Researcher: The target is an HTH hxlR-type domain-containing protein from Thermococcaceae: MGDAPPILVTPGGEEVIRKLVLRALNENQRLILRSISGRHRSLNSLLEELSRKERKALSTLKLNARILKELGLIDYGTKENPRPVRLTEHGRMILSLLEVDGHE

The starting nanobody, numbered sequentially, is: QGQLVESGGGLVQPGGSLRLSCADAGSTFDDIMMAWYRQAPGKERELVARIIDEKYIKYADFVKGRFTISRDNAKSTLYLQMNSLKPEDTAMYYCARRIPSDRPGDYYWGQGTRVTVSA

The predicted pose of the binder on its target:
Amino acid sequence: MGDAPPILVTPGGEEVIRKLVLRALNENQRLILRSISGRHRSLNSLLEELSRKERKALSTLKLNARILKELGLIDYGTKENPRPVRLTEHGRMILSLLEVDGHE
Amino acid sequence: QGQLVESGGGLVQPGGSLRLSCADAGSTFDDIMMAWYRQAPGKERELVARIIDEKYIKYADFVKGRFTISRDNAKSTLYLQMNSLKPEDTAMYYCARRIPSDRPGDYYWGQGTRVTVSA
């Protein structure tokens, strides 16, 4: 009985929660969550890269990042208070739910 | 930019221990999912452990409490403590860092460090 996992559910219960998360978050929101790394100095830097790589409109990505911030899953700075984009603790929890078995 | 450099592999007797290290000299470790994978001769590469932070760690079933993944973000270093080693743990061990993408399991790989468990 070491440290309890952040989600205290059975494997079947975890799968249900994963399905609910997949229904609640659209593909752009999942893309942003999976793409945050320590290499991006700002939200705009990340989103411009994603817009090029994934052929998605920058305005669409910005809207979805704002939604993720309002949900408390990511955080980022403003022009007045610059900060790197990052996952919050809850964002890391959701990312862990979205990851399936390890692949190569 | 960044390079992953594994170290700490070697030859060890069954029941022994090794500590693998992985340094990322060209980048920061902040908020990046990292992992250890291994590949034995004639087999496909398989997950050993992955970590986002100390609360969100996953181990492969074969680990059975013998290995511990950890990270030190101040040193930009990922670790794998391997105890109670068995001959079937013989493999090339790879450090992996998450690539920004919409697909799970997209990683940038290191060169690997060899672990041999033999009497």

Modeller: All structures and changes in binding here are predicted, not measured.

Researcher: Does the binder mutant K55S, in CDR2, gain or lose affinity?

Modeller: The starting design has no reliable pose, so Lys55's contacts are unknown. The mutant loses predicted affinity. It cannot be placed reliably either, leaving the loss unexplained.

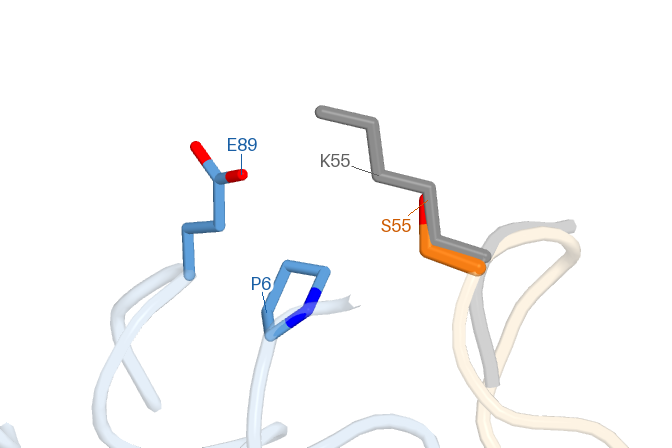
K55S with target Pro6 and Glu89, showing the old side chain in gray, the new in orange and target residues in blue. In every panel, a dashed line is a polar contact in that particular model; a bond that most other predictions lack is treated as absent in the text.

Researcher: With Y56F in CDR2 and D102A in CDR3, whose original contacts are also unknown, would the binder hold on more firmly?

Modeller: Yes, more firmly in the prediction, and this becomes the running best. A pose emerges: Phe56 rests on target Met93, while Ala102 touches target Glu54 and hydrogen-bonds through its backbone to target Arg34. Removing an acid near Glu54 may help, but neither edit is isolated.

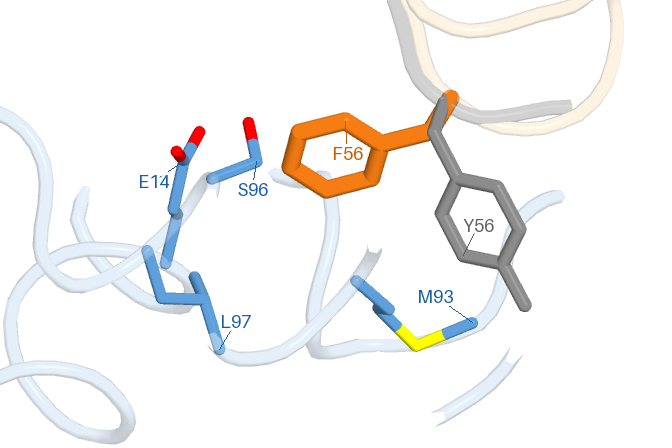
Y56F, with the old binder laid onto the new pose, beside target Met93, Ser96 and Leu97.

Researcher: If F56N replaced that ring against target Met93, would the complex be more or less stable?

Modeller: More stable, as modelled, so Asn56 is carried forward. It only grazes target Arg92, Met93 and Ser96. The ring seems dispensable, though these contacts don't explain the gain.

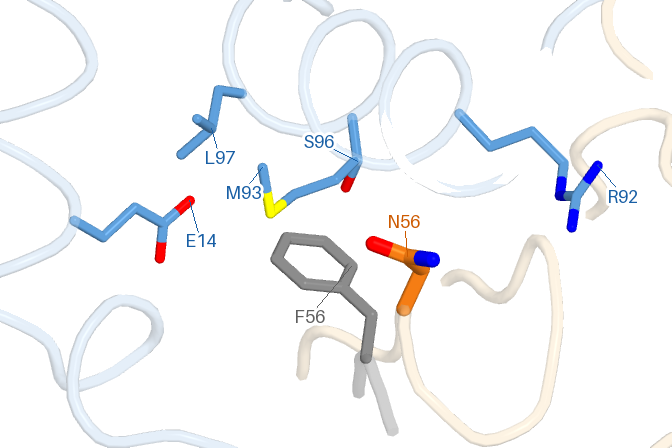
F56N with target Arg92, Met93 and Ser96.

Researcher: Ser101 in CDR3 hydrogen-bonds to target Arg34, backbone to backbone. Would S101G lose grip?

Modeller: No, its predicted grip stays about the same, and the running best keeps serine. Glycine makes the same bond, which needs no side chain, while some packing changes elsewhere.

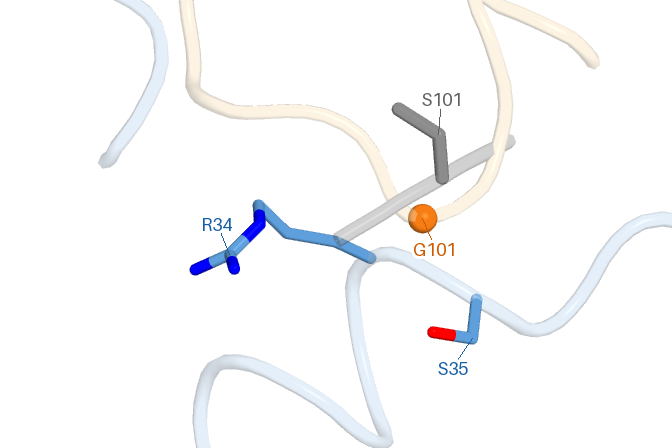
S101G with target Arg34 and Ser35.

Researcher: Arg50 in CDR2 hydrogen-bonds to target Ser96 and forms a salt bridge with target Asp101. Does R50N gain or lose affinity?

Modeller: It loses computed affinity. Asn50 makes no lasting contact, and binder Lys58 also loses its bridge to Asp101. Asparagine probably lacks the reach and charge needed here.

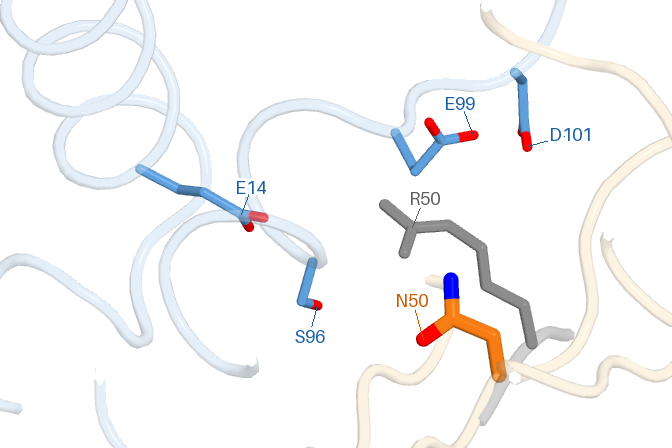
R50N with target Ser96, Glu99 and Asp101.

Researcher: Asp53 in CDR2 forms a salt bridge with target Arg92. Would D53E hold on more firmly?

Modeller: No, it is predicted to hold less firmly. Glu53 keeps the bridge, but the pose shifts. Despite new packing elsewhere, binder Asp31 and Lys55 lose their bridges to target Arg92 and Glu89, respectively. The extra length may push neighboring charges out of register.

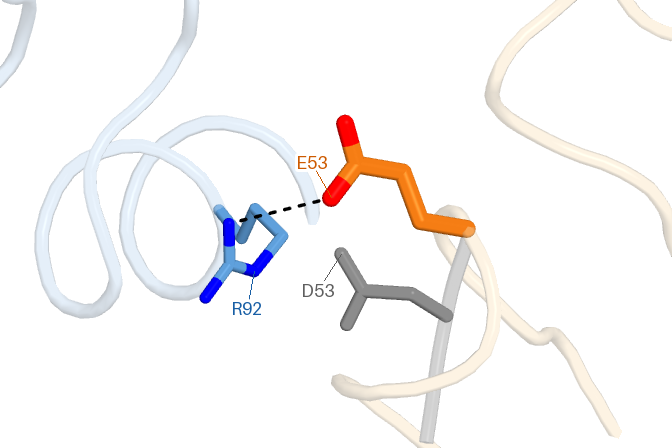
D53E, with the old binder laid onto the new pose, beside target Arg92.

Researcher: D53Y and S101Q together alter the binder's partners for target Arg92 and Arg34. Would the complex be more or less stable?

Modeller: Far less stable in the prediction, with no trustworthy pose. Tyrosine cannot supply the salt bridge, a plausible cause, but glutamine may contribute too.

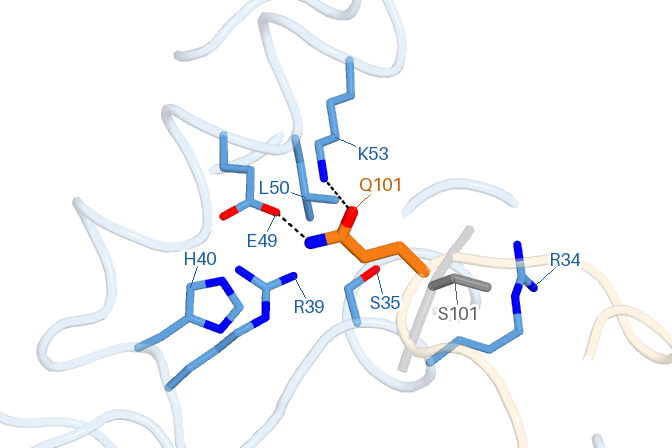
S101Q with target Arg34, Ser35, Glu49 and Lys53.

Researcher: Pro100 in CDR3 lies against target Ser35 and Ser37. Would P100D lose grip?

Modeller: Yes, its modelled grip loosens. Asp100 forms a salt bridge with target Arg39 and a backbone hydrogen bond to target Lys53, but sits near the target's negative Glu49. Binder Arg98 and Ser101 lose their bonds to the backbone of target Arg34, suggesting that proline helps shape the loop.

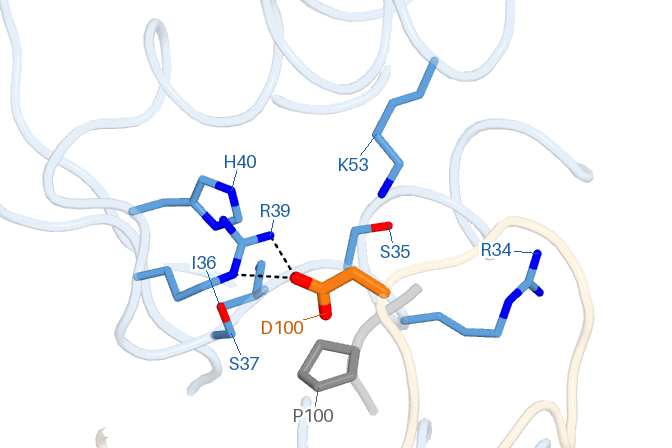
P100D with target Ser35, Ser37, Arg39 and Lys53.

Researcher: Does R50Y, replacing the arginine bonded to target Ser96 and Asp101, gain or lose affinity?

Modeller: It is expected to lose affinity. Tyrosine touches target Ser96 and Val100 without those polar bonds, and binder Leu47 and Lys58 lose interactions with Asp101. Bulk seems a poor substitute for arginine's bonding.

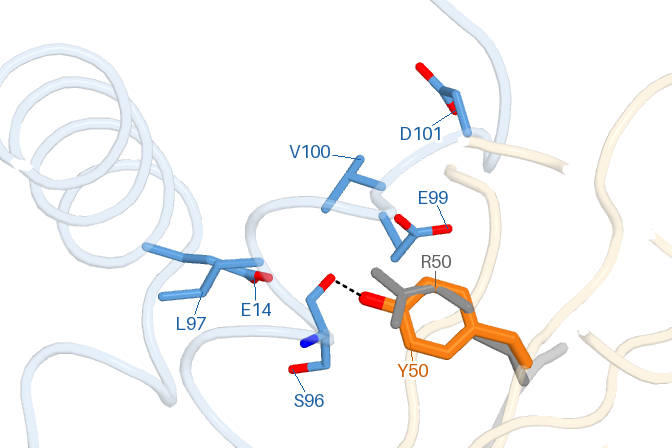
R50Y with target Ser96, Val100 and Asp101.

Researcher: Phe29 in CDR1 touches target Ser37 and Gly38, and the backbone of Gly105 in CDR3 hydrogen-bonds to target Glu99. Would F29M with G105F hold on more firmly?

Modeller: No, less firmly, as computed. Phe105 keeps that bond and packs along target Glu99, Val100 and Asp101, but Met29 finds no steady partner, and binder Arg98 leaves target Leu95. The lost packing may outweigh the new, though the edits cannot be separated.

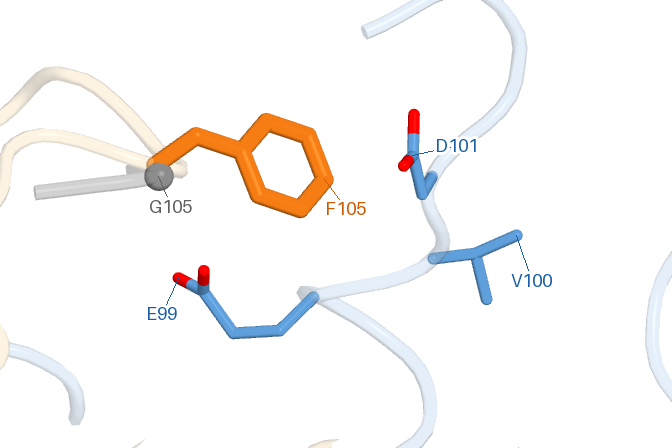
G105F with target Glu99, Val100 and Asp101.

Researcher: Met33 in CDR1 touches target Glu99, and binder Ser101 has its backbone bond to target Arg34. Would M33H with S101L make the complex more or less stable?

Modeller: Far less stable, by prediction. His33 contacts target Leu95, Ser96 and Glu99, and Leu101 meets target Ser35, Glu49, Leu50 and Lys53. However, the pose shifts, and the Arg34 bond disappears, as do binder Arg50's bonds to Ser96. Either new side chain could be displacing the binder.

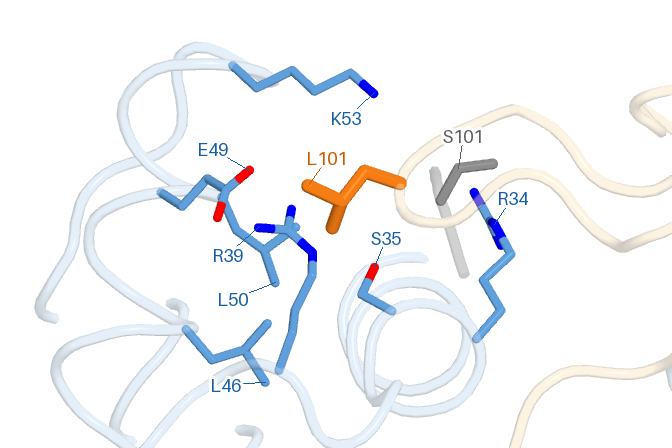
S101L with target Ser35, Glu49, Leu50 and Lys53.

Researcher: Would R50G, at the binder position facing target Ser96 and Asp101, lose grip?

Modeller: Yes, its predicted grip loosens greatly, and no dependable pose remains. With no side chain, glycine presumably leaves that patch unanchored.

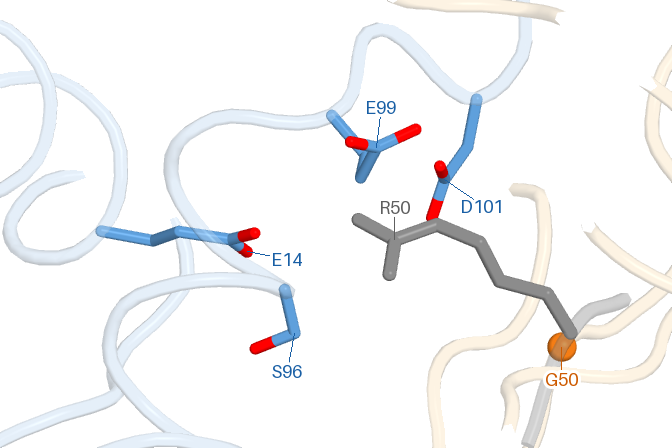
R50G with target Ser96, Glu99 and Asp101.

Researcher: Lys58 in CDR2 bridges to target Asp101, while binder Gly105 bonds to target Glu99. Does K58E with G105S gain or lose affinity?

Modeller: It loses much of its predicted affinity and cannot be placed with confidence. Reversing a charge beside Asp101 probably causes repulsion, although serine's share is unknown.

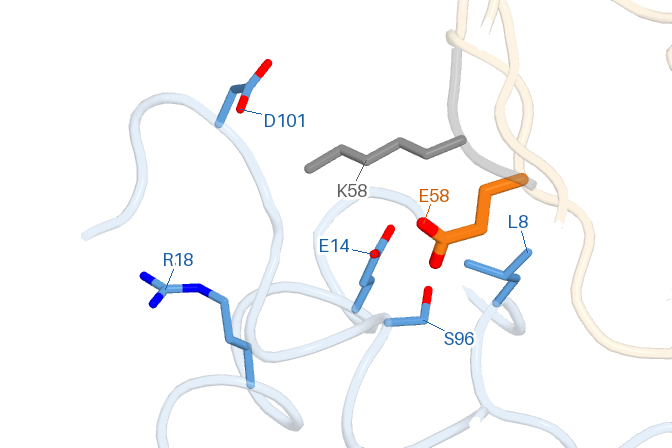
K58E with target Glu14, Arg18 and Asp101.

Researcher: Tyr107 in CDR3 just brushes target Glu99. Would Y107K hold on more firmly?

Modeller: Yes, more firmly in the model, and it joins the running best. Lys107 forms a salt bridge with Glu99, which binder Arg50 now touches too. This charge pairing likely outweighs losing binder Gly105's hydrogen bond and binder Asp31's packing against target Arg92.

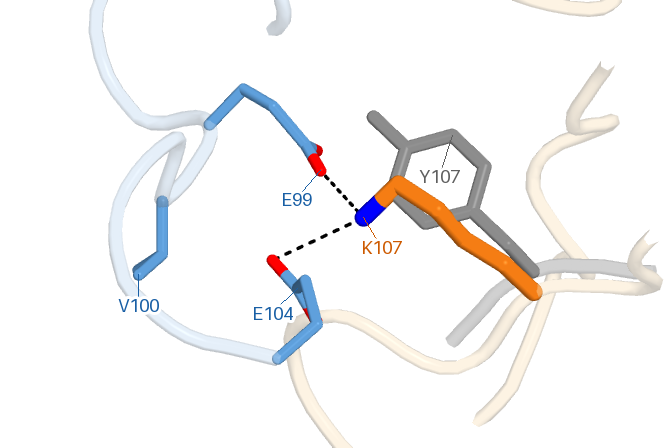
Y107K with target Glu99, Val100 and Glu104.

Researcher: Ile52 in CDR2 sits against target Arg92 and Ser96. With I52L, would the complex be more or less stable?

Modeller: It is predicted to be more stable, so Leu52 is kept. Leucine packs only against Arg92, but binder Asn56 settles onto Ser96, and binder Ala102 adds a backbone hydrogen bond to target Ser35. Moving the side chain's branch point may let the loops seat better.

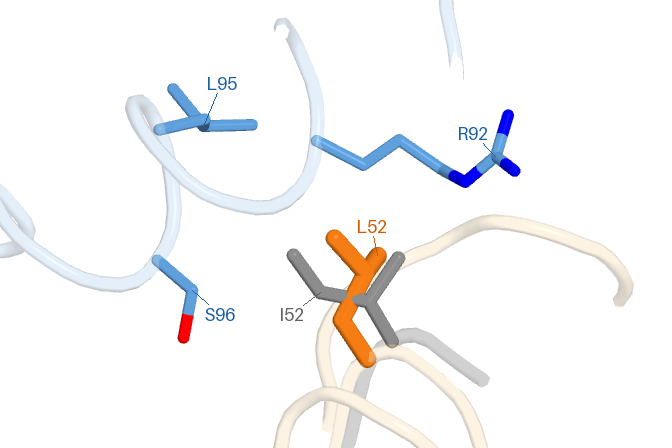
I52L with target Arg92, Leu95 and Ser96.

Researcher: Binder Gly105 now only skims target Glu99 and Val100. Would G105D lose grip?

Modeller: Yes, its computed grip loosens. Asp105 touches Val100, but binder Arg98, Ser101 and Ala102 lose contacts with target Leu95, Arg34 and Ser35, respectively. An acid beside this acidic stretch may disturb CDR3.

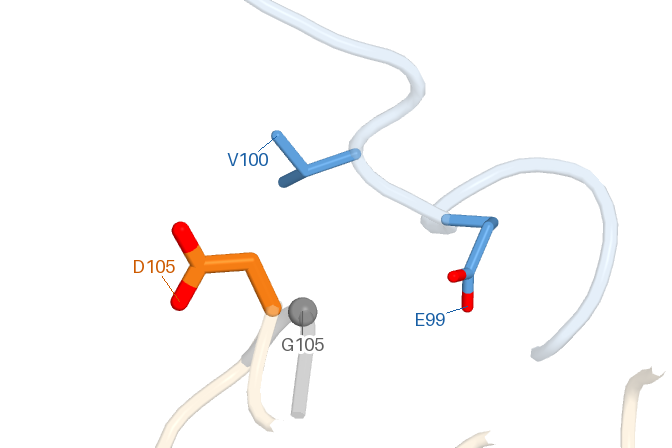
G105D with target Glu99 and Val100.

Researcher: Binder Arg50 now engages target Ser96, Glu99 and Asp101. Does R50K gain or lose affinity?

Modeller: Predicted affinity falls sharply. Lys50 retains only the hydrogen bond to Ser96's backbone, and losses elsewhere include binder Asp53's bridge to target Arg92. Charge alone seems insufficient, probably because arginine's broad guanidinium group can engage several partners at once.

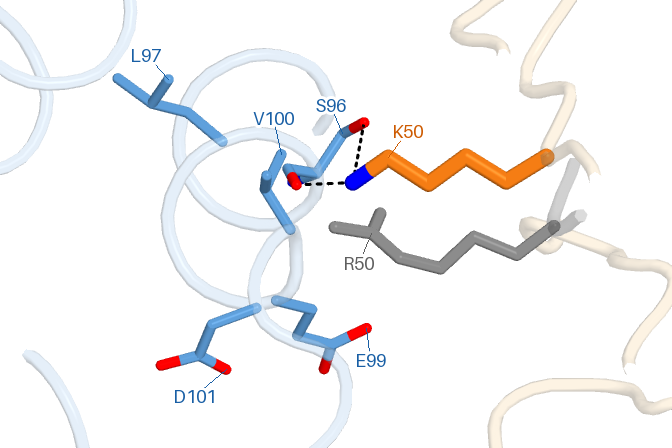
R50K with target Ser96, Glu99 and Asp101.

Researcher: Which design is best overall?

Modeller: The one carrying I52L, Y56N (by way of phenylalanine), D102A and Y107K. It has a confidently modelled interface and is predicted to bind far better than the start: QGQLVESGGGLVQPGGSLRLSCADAGSTFDDIMMAWYRQAPGKERELVARILDEKNIKYADFVKGRFTISRDNAKSTLYLQMNSLKPEDTAMYYCARRIPSARPGDKYWGQGTRVTVSA

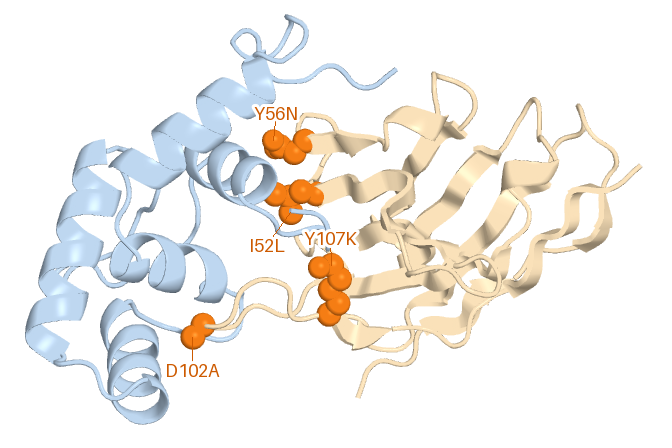
The final complex, with the target pale blue, the binder pale orange and side chains that differ from the start as orange spheres.

Researcher: What does this target want from a binder?

Modeller: The predictions favor positive side chains around target Glu99 and Asp101: binder Lys58, Arg98, Lys107 and especially Arg50, where asparagine, tyrosine, glycine and even lysine fall short. Along the target's helix from Glu89 to Ser96, they favor binder Leu52 and Asn56 for packing, with Lys55 and the short Asp53 for salt bridges.

In CDR3, they favor Pro100 followed by small residues at 101 and 102, whose backbones bond to target Arg34 and, for Ala102, Ser35. They argue against acids at binder positions 100 and 105 and a longer acid at 53. An acid at 58, bulk at 101 and replacing Phe29 also look unfavorable, though that evidence comes only from paired edits.